The target is a putative quinol monooxygenase from Plasticicumulans sp.

Target sequence, possibly one domain of the protein: MLTVIARIEARPEFAACLKQAMLALLAPTRAEPGCLAYELLESSDDPALIFFHERWADRDALEAHWQSAHLLAYRDATKGWIDRRELTVLRPVEP

Starting antibody Fv, with its heavy and light chains each numbered sequentially: VH: DVQLQESGPSLVKPSQTLSLTCSVTGDSVSSNGWSWIRKFPGNRLEYMGYVYSKGNTRYNPSLKSRISITRDTSKNQYYLDLNSVTTEDTATYYCANITLDYWGQGTLVTVSA VL: DIVLTQSPATLSVTPGNSVSLSCRASQSVNDYLHWYQQKSHESPRLLIKYAKTLHSGIPSRFSGSGSGTDFTLSINSVETEDFGMYFCQQDFREIDTFGGGTKLEIK

Co-folded model of the target and the binder:
Amino acid sequence: MLTVIARIEARPEFAACLKQAMLALLAPTRAEPGCLAYELLESSDDPALIFFHERWADRDALEAHWQSAHLLAYRDATKGWIDRRELTVLRPVEP
Amino acid sequence: DVQLQESGPSLVKPSQTLSLTCSVTGDSVSSNGWSWIRKFPGNRLEYMGYVYSKGNTRYNPSLKSRISITRDTSKNQYYLDLNSVTTEDTATYYCANITLDYWGQGTLVTVSA
Amino acid sequence: DIVLTQSPATLSVTPGNSVSLSCRASQSVNDYLHWYQQKSHESPRLLIKYAKTLHSGIPSRFSGSGSGTDFTLSINSVETEDFGMYFCQQDFREIDTFGGGTKLEIK
């Protein structure tokens, strides 16, 4: 089981349309095999700071998501709208 | 089905402004992002910058004080202006869409006295 | 700035053989790494998007792999039309940067 935290800093003039494009990812992503959770979050203080919080069954499911038609279309449509992105793939710490 | 074509002078003198036009067919300059890229002698590619659908721009910091990318939506064209050129600006200049999957043919610009 | 280093600078191959071209990033670009081909007197042609996705119209003998900092373009059974320059490009961080290229030439 993998957790992904994606931190996206939108260019301020594109923050609203970026969030609309991100919202459109939710339904098709949640329908993917191995998607356990897929949440879109925004900073309470900065409308241009947006996060995805995701859980995936395994690495294969996550990599299939990265090659999905809906994510690829989103990436192309939003090019130039994002100032900075960070993506961290995480696993549980075991005692 | 998107087509881009560069036009402008092939020779520019040092200290002058290099000005190029990209004519776009099959898409609107007002509905997308549009880029300039150059290729130096020796095959080094440099992304110069873009103009986007709201008229906002982003430029390579190495060119920031010298570069301007603008558009004319009525002509469906966008433009590159590079000020104060030197011989080191000699390159083939390409226009392309922001995702870099449609490119113009390229135009060689030589900067020489 | 993210520096992309391509190796080898030149690769000689007999048509029908397979090759792999390397691109290394100075810091992680996740999978925001794209591959282009440029033949003499032509514009760059997009081959692979996002490390692994074959662009529309590109022959299946081309494939991409890698993530983070180490990326590979593979050409299975090189054909004569494949000779030319190959560039990697990243758009994970503004401004986009290109690798220095690998020249694929006939052996």

All structures here are models of the antibody with its target, and every binding outcome is predicted from them, not measured.

The first variant swaps light Tyr32 to Thr. The tyrosine lies against target Arg85 and hydrogen bonds to it. Predicted affinity decreases sharply, so the starting design remains the running best. Threonine hydrogen bonds to target Arg75 but loses Arg85. A ring offers an arginine a broad surface to rest on, which a short side chain probably cannot replace.

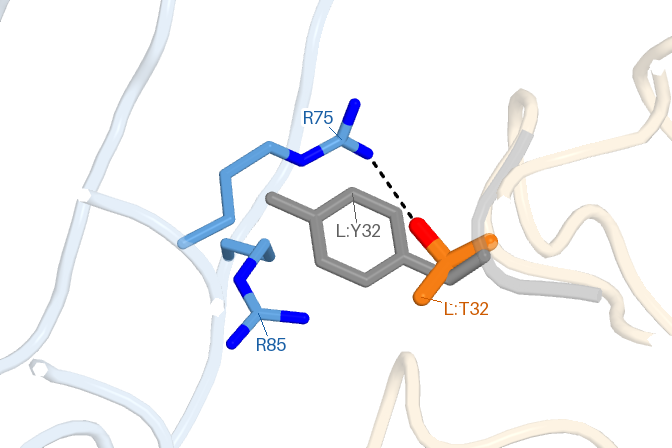
Light Tyr32 to Thr, with the old side chain in gray, the new one in orange and target Arg75 and Arg85 in blue. Only one of the repeated predictions is pictured each time, with dashes for its possible hydrogen bonds; the text follows the consensus of the predictions, so the two can differ.

Next come heavy Tyr52 to Lys and light Asp91 to Glu. The tyrosine touches target Phe14 and Trp81, hydrogen bonding to the latter, while the aspartate forms a salt bridge with target Lys79. This variant is much less likely to bind, by the model, and is dropped. The lysine keeps touching Trp81 and bonds to the Lys79 backbone, but loses Phe14. The glutamate, though still acidic, loses the salt bridge, perhaps because it is too long. Either swap could be responsible.

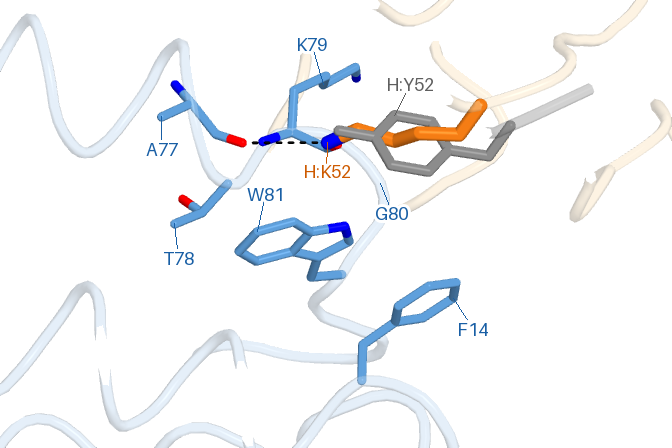
Heavy Tyr52 to Lys, with target Phe14, Lys79, Gly80 and Trp81.

Light Asp31 to Leu replaces the salt-bridge partner of target Arg75. The swap is predicted to be very harmful and is not kept. Leucine settles against target Trp66 and Gln67, but the antibody moves on the target, and heavy Tyr50 loses its hydrogen bonds to target Arg11 and Gly80. The charge pair may help hold both chains in place.

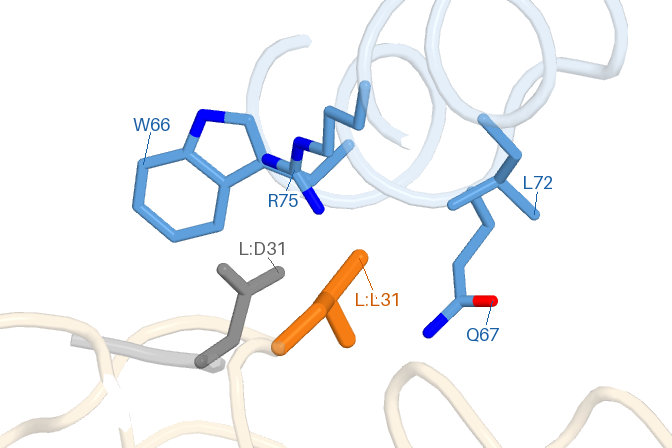
Light Asp31 to Leu, with target Trp66, Gln67, Leu72 and Arg75.

Heavy Tyr50, which makes those bonds to target Arg11 and the Gly80 backbone, is now swapped to Trp. The change is predicted to be harmless but no real gain, so the running best stands. Tryptophan rests against both residues without either bond, suggesting that a larger ring can make up for the missing hydroxyl.

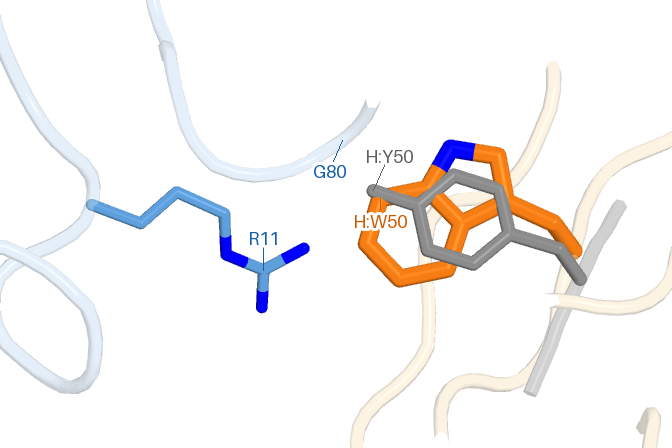
Heavy Tyr50 to Trp, with target Arg11 and Gly80.

The next variant combines light Asn30 to Val with light Tyr50 to Trp. The asparagine touches target Leu87, and the tyrosine lies along target Leu72 and Arg75. The pair is predicted to bind more tightly and becomes the running best. Valine contacts target Trp66 as well as Leu87, a hydrophobic patch that plausibly suits it better than a polar amide. Tryptophan keeps the tyrosine's neighbors and adds a hydrogen bond from its backbone to target Gln67. This variant alone cannot say which swap matters.

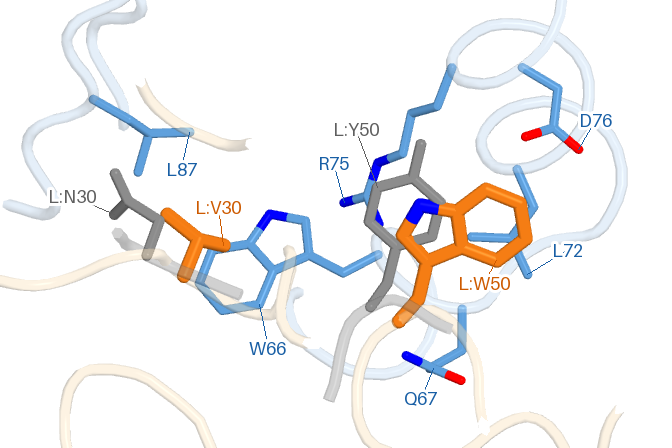
Light Asn30 to Val and light Tyr50 to Trp, with target Trp66, Gln67, Leu72, Arg75 and Leu87.

Light Trp50 to Tyr then restores the original ring at the position facing target Gln67, Leu72 and Arg75. Predicted affinity increases, making this the running best. The Gln67 bond goes, while light Asp31 gains contact with target Trp66, light Ser67 with target Arg59, and light Phe92 with target Glu86. The smaller ring may let the light chain seat better. Light Val30 is now the only difference from the start, so it earns the credit for the gain so far.

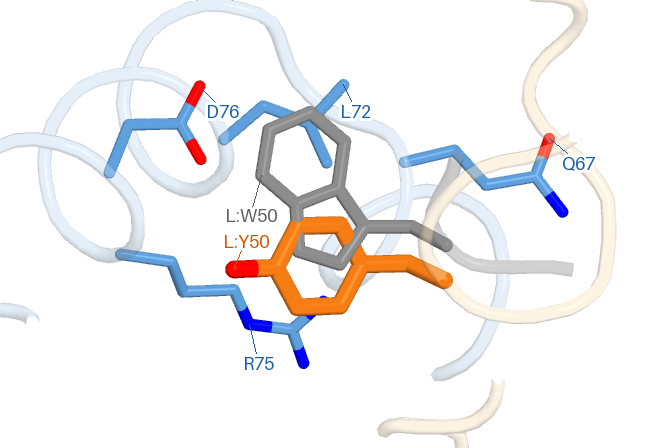
Light Trp50 to Tyr, with target Gln67, Leu72, Arg75 and Asp76.

Light Lys49 to Val is tried with light Arg93 to Asp. The lysine forms a salt bridge with target Asp76, and the arginine sits near the like charge of target Arg84. The combination is computed to be unfavorable and is set aside. Aspartate does form a salt bridge with Arg84 and bonds to the target Arg85 backbone, but valine makes no lasting contact. Heavy Thr99 also loses target Asp76, and heavy Tyr52 its bond to target Trp81. These losses may outweigh the new charge pair, though the swaps cannot be judged separately.

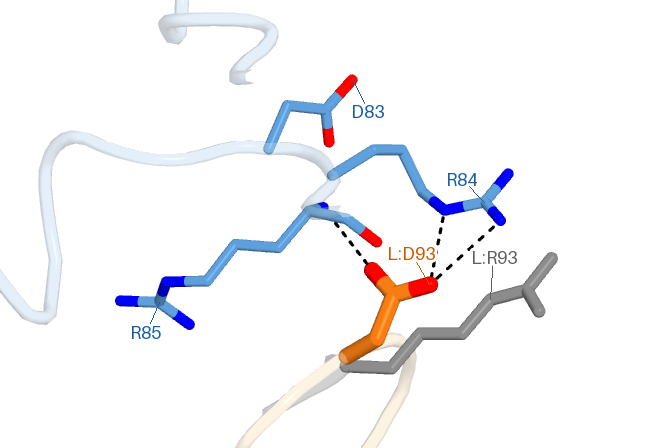
Light Arg93 to Asp, with target Asp83, Arg84 and Arg85.

Heavy Tyr52 to Thr removes the ring that meets target Phe14 and Trp81. This variant is predicted to bind more weakly, and tyrosine stays. The antibody docks in a different arrangement, with threonine beside target Glu9 and Asp83. In this version of the design, the ring seems to help position the heavy chain.

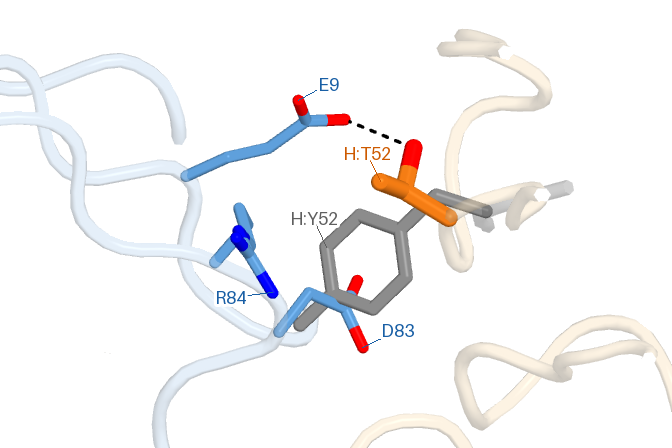
Heavy Tyr52 to Thr, with the old binder overlaid on the new pose and target Glu9, Asp83 and Arg84 drawn.

Heavy Asn56 to Gly comes with heavy Thr99 to Lys. In the running best, the asparagine touches target Phe14, and the threonine touches target Asp76 and Lys79. Predicted affinity is about unchanged, and neither swap is carried forward. Glycine only grazes target Arg11. Lysine lies against Asp76 without forming a salt bridge, so placing opposite charges nearby does not guarantee that they pair.

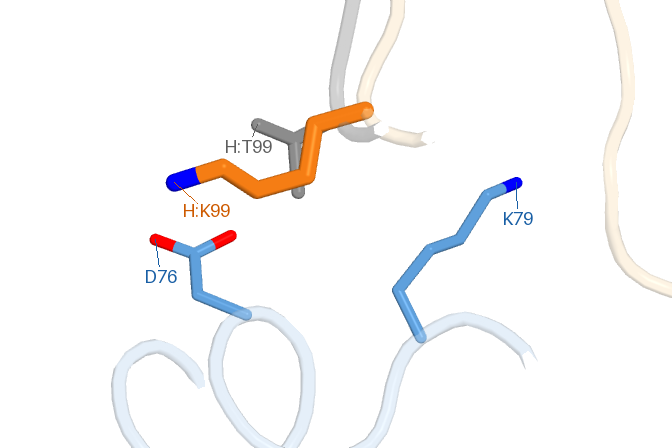
Heavy Thr99 to Lys, with target Asp76 and Lys79.

The same positions, facing target Phe14 and target Asp76 and Lys79, now receive heavy Asn56 to Ser and heavy Thr99 to His. The variant is more likely to bind, by the model, and becomes the running best. Serine hydrogen bonds to target Glu13. Histidine keeps both of threonine's neighbors and bonds to the side chain and backbone of Asp76. These new bonds, from either swap or both, plausibly offset several lost contacts, including the salt bridge from light Lys49 to Asp76.

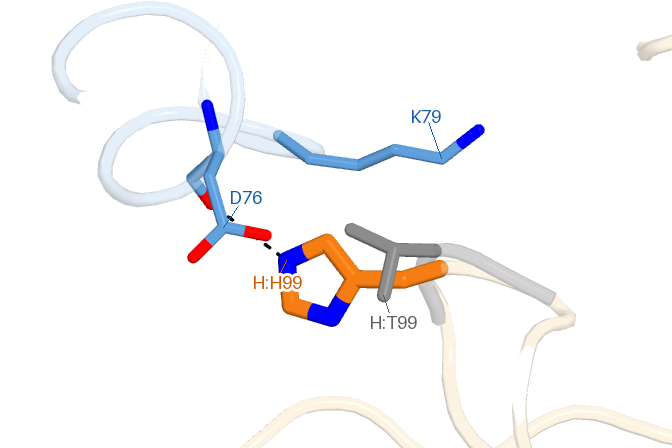
Heavy Thr99 to His, with target Asp76 and Lys79.

Heavy Gly33 to Ala is then paired with heavy Tyr52 to Thr. The glycine has no consistent target contact, while the tyrosine still meets target Phe14 and Trp81. Together the swaps are computed to be favorable, and both join the running best. Threonine now stays against Phe14, heavy Lys54 gains contact with target Glu13, and heavy Ile98 and light Asp91 recover contacts with target Lys79. Alanine makes no lasting contact either, so the contacts do not explain why threonine fares differently this time. Alanine may stiffen its loop or fill space the ring vacates, but heavy Ser56 and His99 are also new since the earlier attempt.

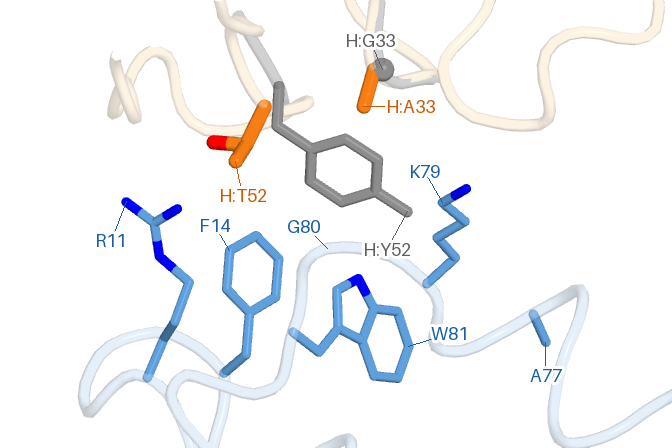
Heavy Gly33 to Ala and heavy Tyr52 to Thr, with target Arg11, Phe14, Lys79, Gly80 and Trp81.

Another variant carries heavy Lys54 to His and light Asp31 to Gly. The lysine touches target Glu13 and Phe14 and bonds to the Glu13 backbone, while the aspartate touches target Trp66 and pairs with target Arg75. Predicted affinity decreases, and both swaps are discarded. Histidine keeps the lysine's neighbors but not its bond, and glycine hardly reaches Arg75. Losing that salt bridge is a plausible cause, as it was with leucine, though histidine may contribute.

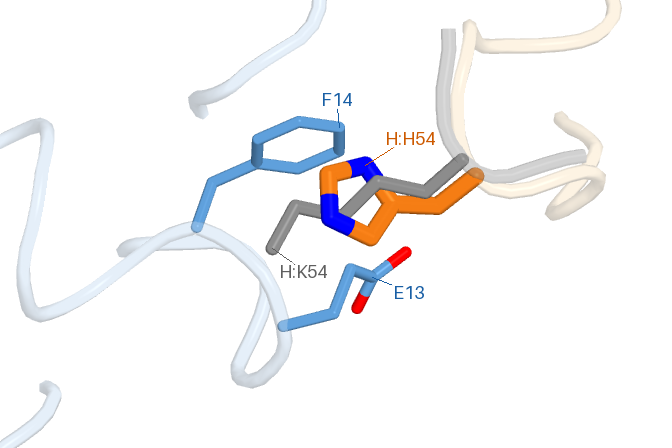
Heavy Lys54 to His, with target Glu13 and Phe14.

Heavy Ser53 to Ile and heavy His99 to Phe replace a serine that just brushes target Phe14 and the histidine bonded to target Asp76. The pair is predicted to be harmful, leaving the running best unchanged. Isoleucine makes fuller contact with Phe14, and phenylalanine still touches Asp76 and target Lys79. Its ring cannot make histidine's hydrogen bonds, however, which may be the cost.

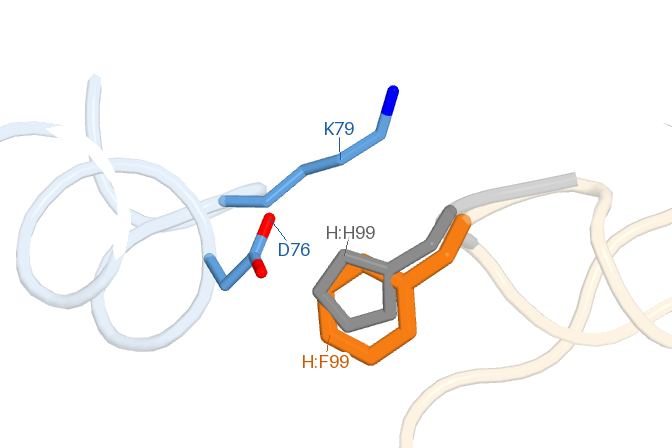
Heavy His99 to Phe, with target Asp76 and Lys79.

Light Thr53 to Trp is combined with light Phe92 to Lys. The threonine scarcely contacts target Leu72, whereas the phenylalanine spans target Arg85, Glu86 and Leu87. This variant is predicted to bind far more weakly and is not adopted. Tryptophan rests on Leu72 and target Gln67. Lysine bonds to the Arg85 backbone but loses Glu86 and Leu87. Trading a broad ring for a positive charge beside an arginine is a likely cause, although the bulky tryptophan could share the blame.

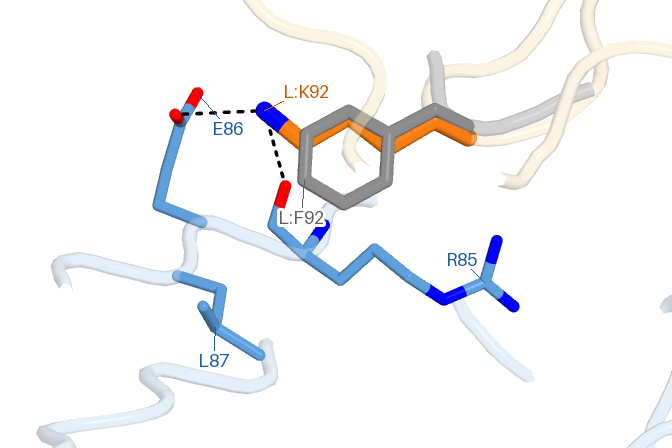
Light Phe92 to Lys, with target Arg85, Glu86 and Leu87.

Heavy Ser56 to Glu is tried alongside heavy Arg58 to Asn. The serine hydrogen bonds to target Arg11 and Glu13, and the arginine, though close to Arg11, forms a salt bridge with target Asp83. The variant is less likely to bind, by the model, and is dropped. Glutamate brings a negative charge up against Glu13, and asparagine loses Asp83. Either the repulsion or the missing bridge could explain the result.

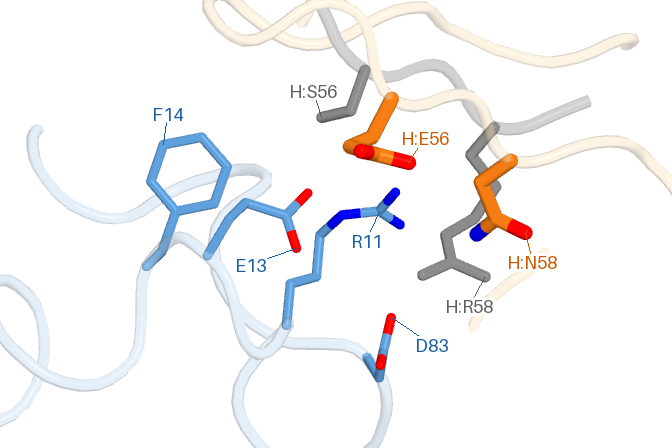
Heavy Ser56 to Glu and heavy Arg58 to Asn, with target Arg11, Glu13, Phe14 and Asp83.

The best design overall carries light Asn30 to Val and heavy Gly33 to Ala, Tyr52 to Thr, Asn56 to Ser and Thr99 to His. It is predicted to bind far more tightly than the start, and its modeled interface is a confident one.

Final sequence: VH: DVQLQESGPSLVKPSQTLSLTCSVTGDSVSSNAWSWIRKFPGNRLEYMGYVTSKGSTRYNPSLKSRISITRDTSKNQYYLDLNSVTTEDTATYYCANIHLDYWGQGTLVTVSA VL: DIVLTQSPATLSVTPGNSVSLSCRASQSVVDYLHWYQQKSHESPRLLIKYAKTLHSGIPSRFSGSGSGTDFTLSINSVETEDFGMYFCQQDFREIDTFGGGTKLEIK

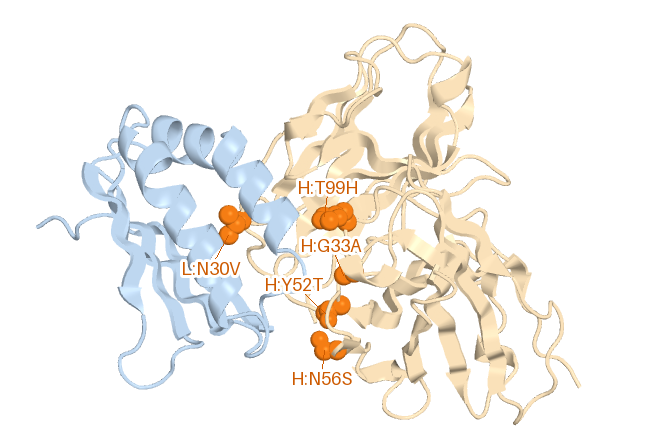
The final complex, with the target in pale blue, the binder in pale orange and side chains that differ from the start as orange spheres.

On the light chain, the predictions favor a small hydrophobic residue at position 30 against target Trp66 and Leu87, aspartate at 31 for target Arg75, and an aromatic ring at 32 against target Arg85. Tyrosine is preferred to tryptophan at light 50. With less certainty, since their swaps came in pairs, the predictions also favor light Phe92 across target residues 85 to 87 and light Asp91, which joins light Asp96 in pairing with target Lys79.

On the heavy chain, they favor histidine at 99 for target Asp76, serine at 56 for target Arg11 and Glu13, lysine at 54 beside Glu13, and arginine at 58 for target Asp83, all judged from paired swaps. Either tyrosine or tryptophan serves at heavy 50. Threonine at heavy 52 is favored only in the company of heavy Ala33, Ser56 and His99.

The modeled results argue against removing the acid at light 31, shrinking the ring at light 32, placing an acid beside target Glu13, or giving up hydrogen bonds to target Asp76 for hydrophobic contact alone.